# Substitutions in an antibody Fv modelled against thiamine biosynthesis protein ThiS

Target sequence: MHVELNGERVETDAATLADLLESRGFGGKVVATAVNGDFVPVGLRAGTALKDGDRIEVLAPMQGG

Starting Fv, numbered sequentially along each chain: VH: QVQLQQSGTELKKPGASVKISCKATGYTKTSREMEWIKQRPGHGLEWIGEIGNQSDRQNYNENFKGKATFTANTSSNTVYMQLSSLTSEDSAVYYCARFKMSKIHFYWGQGTLVTVSA VL: DIVMTQSQKFMSTSVGDRVSVTCKASQNLYIFLAWYQEKPGQSPKTLIYSANNLASGVPDRFTGSASGTDFTLTITNVQSEDLAEYFCQQFFGPPWTFGGGTKLEIK

Predicted structure:
């Protein structure tokens, strides 16, 4: 399927948001995520099924300190 | 900077309903869902639920199903919460809040005091 | 539901002191916890996000720490304007749940 990740078209066979983040190198990173404009917390990522055409945003919440 | 402006104080009788508004301005492109939180003295803070970017994505705390109903006017960036069948237990300050995605915390509106008395 | 417990409801301290407010989660939150300050007549203000990150505009005398499911907000050099209620919130998953709060009094 195809999803939009931070504005870029990405082909993926990931079933969930958690799987997508792992495959894209975000596993274990402190990031904030949204699907179609709605925040998805860490605890819901594994239960969030991806659909073809989903818009996914991944943001690093902090740079430096 | 997100600014959340809520409607003003409400004084209601038991059995009535009330509709509280929350308008977002200065919004950045992070999260678009709006959260609703109840604060009653001595009872702490309770999450009521959320309305997502599109009004058809709504999640309610089980404790507030049948009590609270969310609606939205996306053209005005305004969401509403209606509380039905008011009792004294509904007397509280009600906050809208928006998740600030870059830093993982809520940004809070100023609160709306609802007082239910006979 | 994730239960957040603040066992001390009231604390009393003096200007210049060090005080710690604790919050215990019923499960592992990793870093997904925030601390809020609520002063009388004001809406909540974020002090700490992601367990130990200082929010913008907050004095560095506020620090957050975590050990397992135990989270601590520490205030050093307490000031009179720190008179407030302090509460934690988990961001691991809905329903969003809050600690019961700790009211800090300044003598």
């Amino acid at each position: 399927m195809h999803v939009e990740l931070n504005g870029e078209r990405v082909e993926t066979d990931a079933a969930t948001l958690a799987d997508l983040l792992e495959s894209r190198g975000f596993g274990g990173k402190v990031v904030a995520t949204a699907v179609n404009g709605d925040f998805v917390p860490v605890g819901l990522r594994a239960g969030t099924a991806l659909k073809d055409g989903d818009r996914i945003e991944v943001l690093a919440p902090m740079q430096g300190g | 900077q997100v600014q959340l402006q809520q409607s003003g104080t409400e004084l209601k009788k038991p059995g009535a309903s009330v509709k509280i508004s929350c308008k977002a301005t200065g919004y950045t492109k992070t999260s678009r869902e709006m959260e609703w939180i109840k604060q009653r003295p001595g009872h702490g803070l309770e999450w009521i639920g959320e309305i997502g970017n599109q009004s058809d994505r709504q999640n309610y705390n089980e404790n507030f199903k049948g009590k609270a109903t969310f609606t939205a006017n996306t053209s005005s960036n305004t969401v509403y919460m209606q509380l039905s069948s008011l009792t004294s237990e509904d007397s509280a300050v009600y906050y809208c809040a928006r998740f600030k995605m870059s830093k993982i915390h809520f940004y809070w509106g100023q609160g709306t005091l609802v007082t239910v008395s006979a | 539901d994730i239960v957040m417990t603040q066992s001390q409801k009231f604390m009393s301290t003096s200007v210049g002191d060090r005080v710690s407010v604790t919050c215990k989660a019923s499960q592992n939150l990793y870093i997904f916890l925030a601390w809020y300050q609520e002063k009388p007549g004001q809406s909540p203000k974020t002090l700490i996000y992601s367990a130990n990150n200082l929010a913008s505009g907050v004095p560095d005398r506020f620090t957050g720490s975590a050990s397992g499911t135990d989270f601590t907000l520490t205030i050093t050099n307490v000031q009179s304007e720190d008179l407030a209620e302090y509460f934690c919130q988990q961001f691991f998953g809905p329903p969003w749940t809050f600690g019961g709060g700790t009211k800090l009094e300044i003598k």

All structures and outcomes were computed predictions, untested by experiment.

## Trial 1: heavy p.Ser31Lys; light p.Ile31Leu + p.Phe92Leu

The variant was inferior by the score to the starting design, which remained the incumbent. Heavy Ser31 (CDR-H1) had grazed target Gly37, and light Ile31 (CDR-L1) had rested on target Val30. Light Phe92 (CDR-L3) had covered target Val42 and Gly43, with a backbone hydrogen bond to the latter. The variant could not be placed reliably, leaving the cause unresolved.

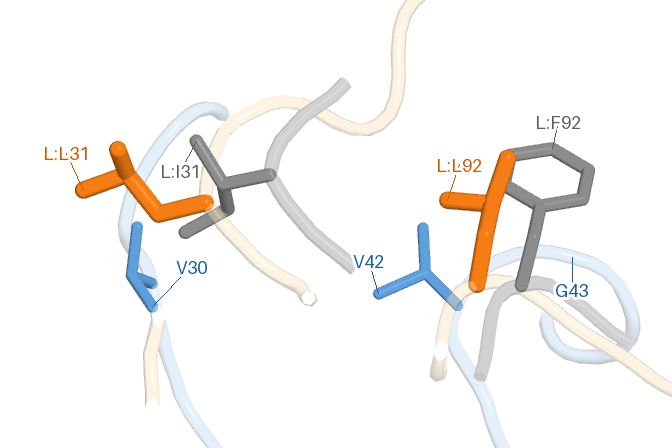
Light p.Phe92Leu + p.Ile31Leu, with old side chains gray, new ones orange and target Val30, Val42 and Gly43 blue. Here and below, any dashes link polar atoms that lie close in one sampled model; some don't hold up in repeat predictions, and the text doesn't count them.

## Trial 2: heavy p.Phe99Asp; light p.Phe91Tyr

By the model, this pair was less likely to bind. Heavy Phe99 (CDR-H3) had packed against target Phe39, while light Phe91 (CDR-L3) had skimmed target Pro41. No dependable pose emerged; placing a carboxylate against an aromatic ring may have been costly.

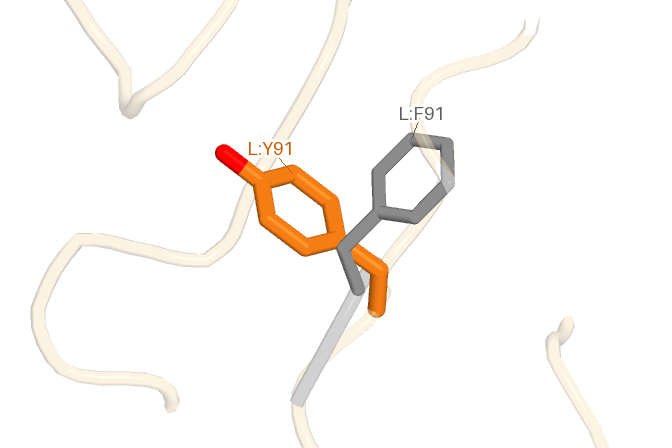
Light p.Phe91Tyr, overlaid on the incumbent's pose, with no target residue near enough to draw.

## Trial 3: heavy p.Arg32Lys; light p.Tyr30Glu

These changes were superior by the score and were carried forward. In CDR-H1, heavy Lys32 replaced arginine's packing on target Gly37 with a backbone-to-backbone hydrogen bond. In CDR-L1, light Glu30 brushed target Val42, whereas tyrosine had lacked a steady contact. Either change could have helped.

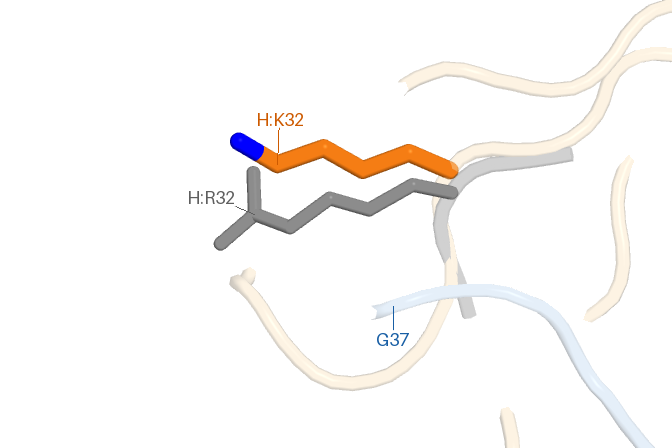
Heavy p.Arg32Lys beside target Gly37.

## Trial 4: heavy p.Met101Ile; light p.Phe92Tyr

The score was essentially unchanged, and the incumbent stood. Heavy Ile101 (CDR-H3) kept methionine's contacts with target strand residues Ala32, Ala34 and Leu59, but lost Thr33. Light Tyr92 reproduced phenylalanine's packing and backbone bond, suggesting room for a hydroxyl.

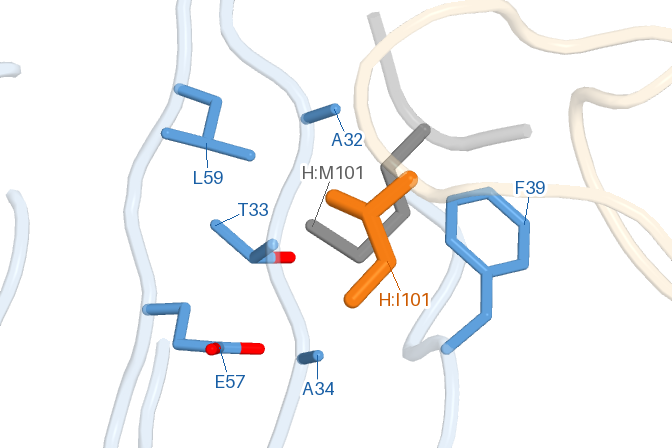
Heavy p.Met101Ile among target Ala32, Thr33, Ala34 and Leu59.

## Trial 5: heavy p.Gly52Lys + p.Gln54Arg + p.Ser102Arg

The model rated this variant more likely to bind, making it the incumbent. In CDR-H2, heavy Lys52 packed on target Asp38, which glycine had scarcely reached. Heavy position 54, previously unengaged, met target Asn36, bonded through its backbone to target Asp38 and formed a salt bridge with target Asp54, despite nearby target Lys51. Heavy Arg102 (CDR-H3) lay against target Leu59; serine had only grazed target Pro61 and Met62.

Heavy Lys32 lost its backbone bond, and heavy Glu33 no longer crowded the like-charged target Asp38. Better charge matching around these acidic loops plausibly contributed.

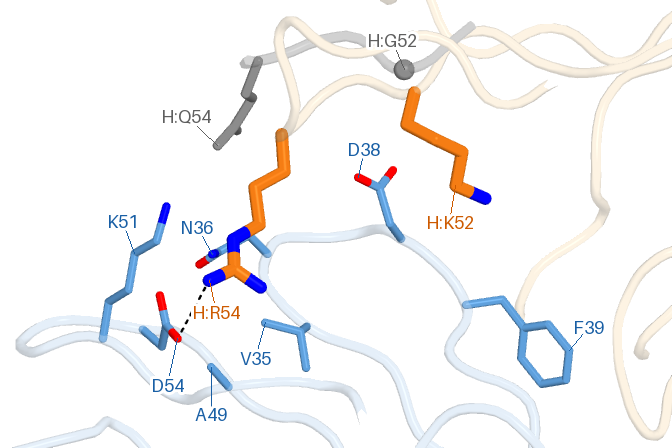
Heavy p.Gln54Arg + p.Gly52Lys near target Asn36, Asp38, Lys51 and Asp54, with the old binder overlaid on the new pose.

## Trial 6: light p.Asn53Lys + p.Pro94Leu

Superior by the score, this pair was retained. Light Lys53 (CDR-L2) extended asparagine's faint contact with target Met62 to Gln63 and Gly64. Light Leu94 (CDR-L3), like proline, rested on the target's helical Leu44. These similar contacts did not clearly explain the gain.

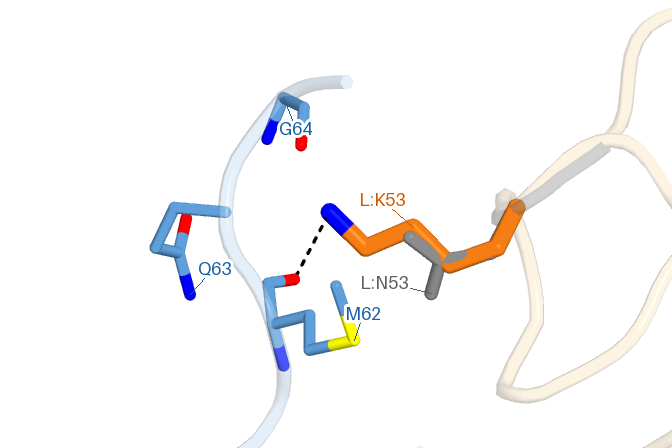
Light p.Asn53Lys beside target Met62, Gln63 and Gly64.

## Trial 7: heavy p.Arg54Asp + p.Phe99Trp + p.Arg102Asn

This variant was far less likely to bind, by the model. In the incumbent, both arginines touched the target only lightly, while heavy Phe99 met target Phe39. The new pose was uncertain. An aspartate near acidic loops or the bulk of tryptophan could have interfered.

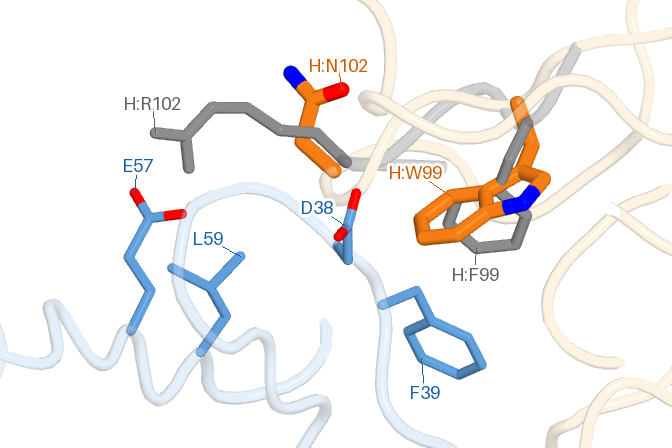
Heavy p.Arg102Asn + p.Phe99Trp, overlaid on the incumbent's pose, near target Asp38, Phe39, Glu57 and Leu59.

## Trial 8: heavy p.Phe99Met + p.Arg102Asn; light p.Ile31Leu

The combination proved inferior by the score. Heavy Met99 still met target Phe39, and heavy Asn102 still grazed target Leu59. Light Leu31 kept target Val30 but lost Pro61, perhaps reflecting its different branching. New contacts from heavy Ile104 to target Ala32 and light Phe32 to target Val31 evidently did not compensate.

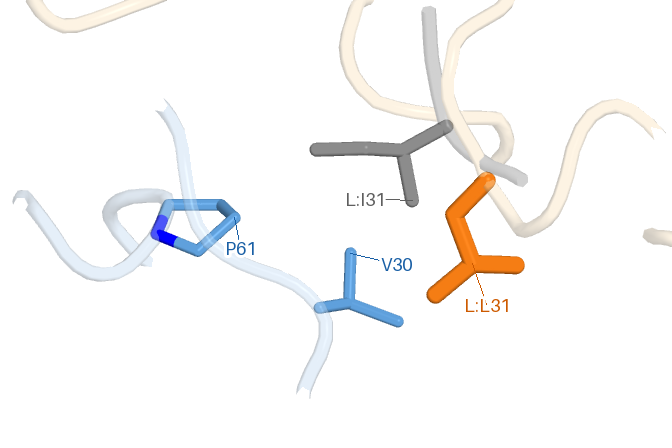
Light p.Ile31Leu with target Val30 and Pro61.

## Trial 9: heavy p.Asn53Ile; light p.Phe32Tyr + p.Phe92Asp

By the score, the result was greatly inferior. Heavy Asn53 (CDR-H2) had bonded through its backbone to target Asp38. Light Phe32 (CDR-L1) and Phe92 had both packed on target Val42, the latter also making backbone bonds to target Val42 and Gly43. No credible pose was found; added polarity around the valine may have been unfavorable.

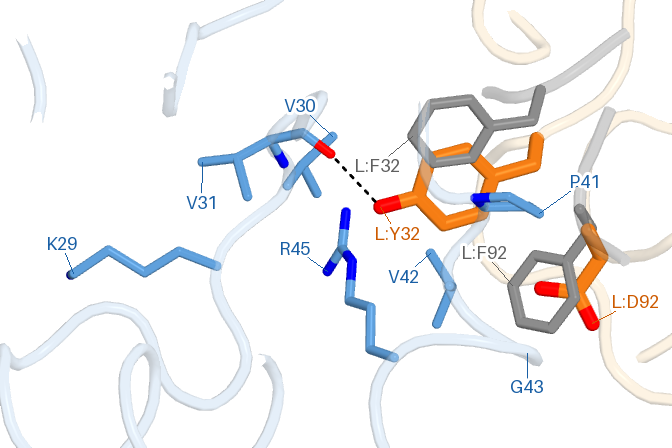
Light p.Phe32Tyr + p.Phe92Asp around target Val42 and Gly43.

## Trial 10: heavy p.Phe99Leu; light p.Phe32Trp + p.Gly93Pro

Binding became much less likely, by the model. Heavy Leu99 preserved contact with target Phe39, and light Trp32 reached target Val31 and Ala32 as well as Val42. Light Pro93 (CDR-L3) skimmed target Gly43 instead of Pro41. The broader contacts did not explain the decline, although proline might have strained the loop.

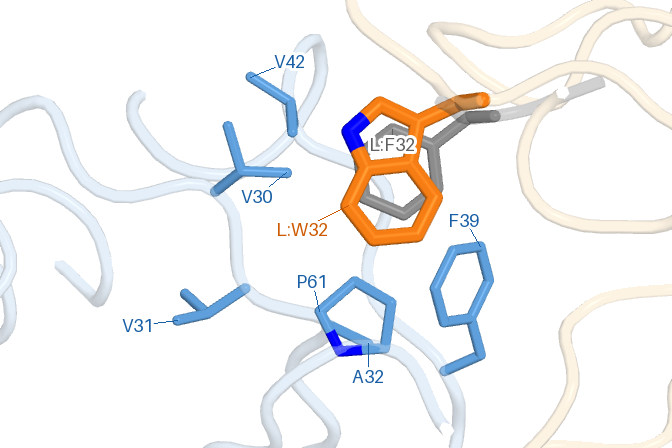
Light p.Phe32Trp near target Val31, Ala32 and Val42.

## Trial 11: heavy p.Phe99Tyr; light p.Phe32Met + p.Lys53Gln

The variant scored as markedly inferior. The replaced phenylalanines had engaged target Phe39 and Val42, respectively, and the lysine had brushed the target's C-terminal tail. Both hydrophobic contacts may have suffered, but no trustworthy pose was available to show it.

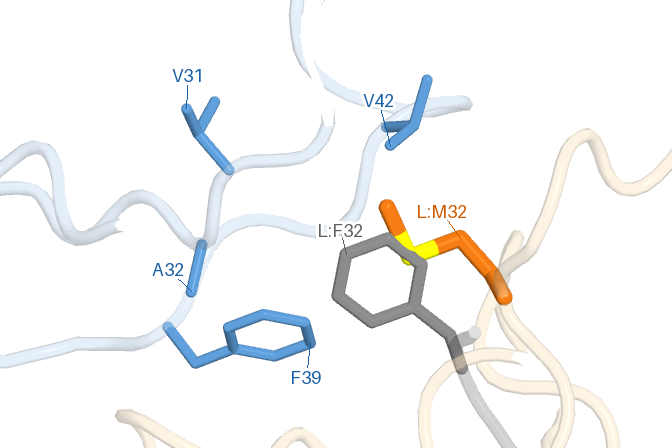
Light p.Phe32Met near target Ala32 and Val42.

## Trial 12: heavy p.Ile104Val; light p.Ile31Leu + p.Phe32Tyr

The model judged these changes far less likely to yield binding. Heavy Ile104 (CDR-H3) had contacted target Phe39, while the two light residues had spanned target Val30, Pro61 and Val42. The variant's placement was unreliable. Though chemically conservative, the changes together may have spoiled a close fit.

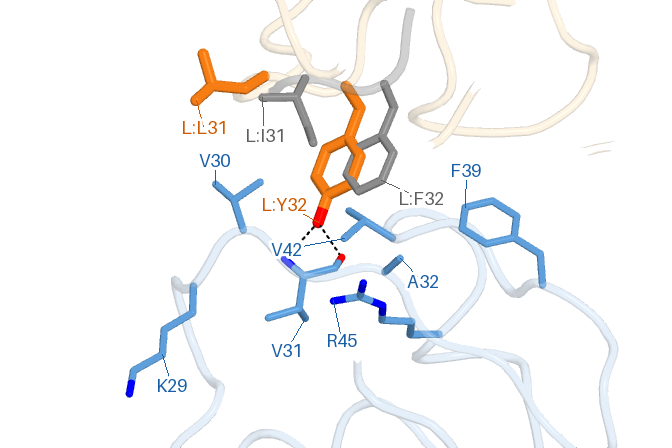
Light p.Phe32Tyr + p.Ile31Leu near target Val30 and Val42.

## Trial 13: heavy p.Asn53Ile + p.Ile104Leu; light p.Phe92Tyr

This set was inferior by the score. Heavy Ile53 lost the bond to target Asp38, and heavy Leu104 only grazed target Phe39 and Ala32. Heavy Lys32 regained target Gly37, but heavy Glu33 again approached target Asp38. Light Tyr92 kept its backbone bonds, so the heavy changes seemed the likelier cause.

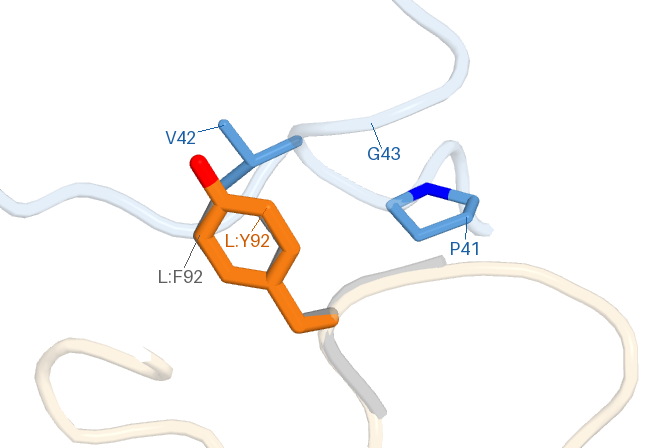
Light p.Phe92Tyr against target Val42 and Gly43.

## Trial 14: heavy p.Phe99Ile + p.Met101Ile; light p.Gly93Asp

Far more likely to bind by the model, this variant became the incumbent. Heavy Ile99 retained target Phe39. Heavy Ile101 gave up that residue but added target Ala32, Glu57 and Leu59 to Thr33 and Ala34. Light Asp93 packed on target Gly43, where glycine had merely brushed Pro41. Heavy Asn53 also settled against target Asp38, and heavy Arg54 bonded to the backbone of target Ala49.

Compact, branched side chains may have seated CDR-H3 better on the strands. However, p.Met101Ile had brought no gain in trial 4's pairing, and no change was isolated.

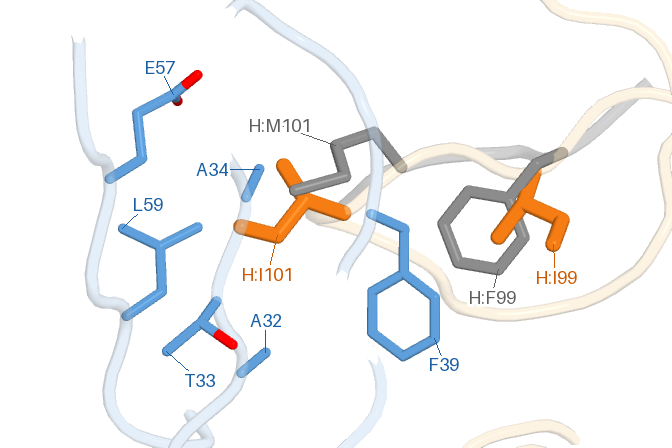
Heavy p.Met101Ile + p.Phe99Ile against target Ala32, Thr33, Ala34, Phe39, Glu57 and Leu59.

## Trial 15: heavy p.Arg54Tyr; light p.Lys53Leu

The pair was comparable by the score and was not adopted. Heavy Tyr54 packed only on target Asn36, forfeiting arginine's salt bridge, hydrogen bonds and other packing, but escaping the like charge of target Lys51. Light Leu53 exchanged a hydrogen bond to target Met62's backbone for packing on that residue. These polar interactions therefore appeared replaceable.

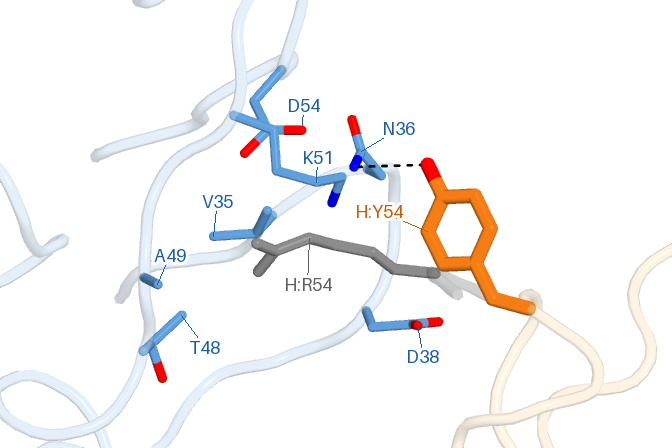
Heavy p.Arg54Tyr near target Asn36, Asp38, Lys51 and Asp54.

## Trial 16: heavy p.Glu33Asp + p.Ile99Thr; light p.Phe91Ile

By the model, binding was less likely. Heavy Asp33 (CDR-H1) put negative charge near target Asp38, which glutamate had scarcely touched. Heavy Thr99 kept target Phe39, and light Ile91 met it more fully than phenylalanine had. Heavy Ile101 shifted toward it too, leaving target Ala32, Thr33 and Leu59, while heavy Ile104 gained target Ala32 and Pro61. Repulsion and displaced strand packing were plausible causes.

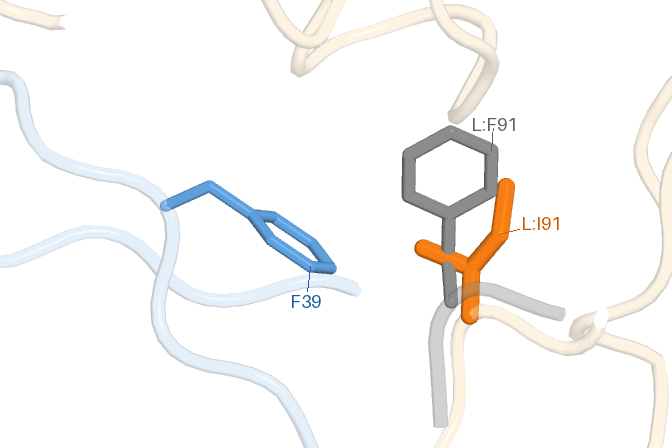
Light p.Phe91Ile beside target Phe39.

## Final design and predicted preferences

The trial 14 design was best overall, far superior to the start by the score, with a confidently modelled interface. It carried heavy p.Arg32Lys + p.Gly52Lys + p.Gln54Arg + p.Phe99Ile + p.Met101Ile + p.Ser102Arg and light p.Tyr30Glu + p.Asn53Lys + p.Gly93Asp + p.Pro94Leu.

Final sequence: VH: QVQLQQSGTELKKPGASVKISCKATGYTKTSKEMEWIKQRPGHGLEWIGEIKNRSDRQNYNENFKGKATFTANTSSNTVYMQLSSLTSEDSAVYYCARIKIRKIHFYWGQGTLVTVSA VL: DIVMTQSQKFMSTSVGDRVSVTCKASQNLEIFLAWYQEKPGQSPKTLIYSANKLASGVPDRFTGSASGTDFTLTITNVQSEDLAEYFCQQFFDLPWTFGGGTKLEIK

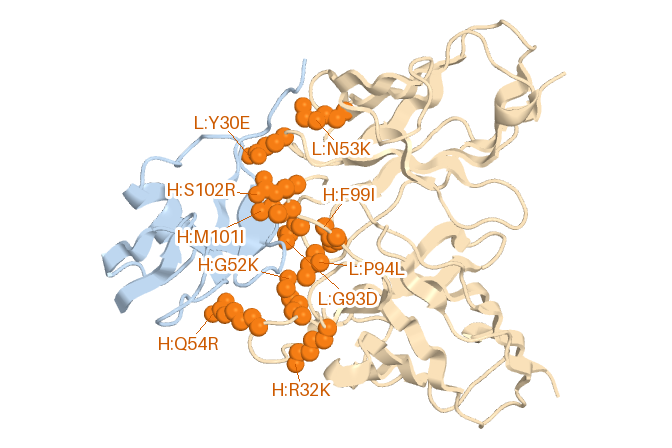
The final complex, with target pale blue, binder pale orange and changed side chains as orange spheres.

The predictions favored hydrophobic coverage of target Phe39 by heavy Ile99, heavy Ile104 and light Trp96, with heavy Ile101 across the target strands. They favored light Ile31 against target Val30 and Pro61, light Phe32 against target Val42, and an aromatic light residue 92 whose backbone bonded to target Val42 and Gly43. Around target Asp38 and Asp54, they preferred basic or hydrogen-bonding residues at heavy positions 52–54, although tyrosine was tolerated at 54.

Disfavored variants included those with aspartate at heavy 33, 54 or 99 or light 92, isoleucine at heavy 53, leucine at light 31, or any tested replacement of light Phe32 or heavy Ile104. Because changes always came in groups, these individual preferences remained inferences.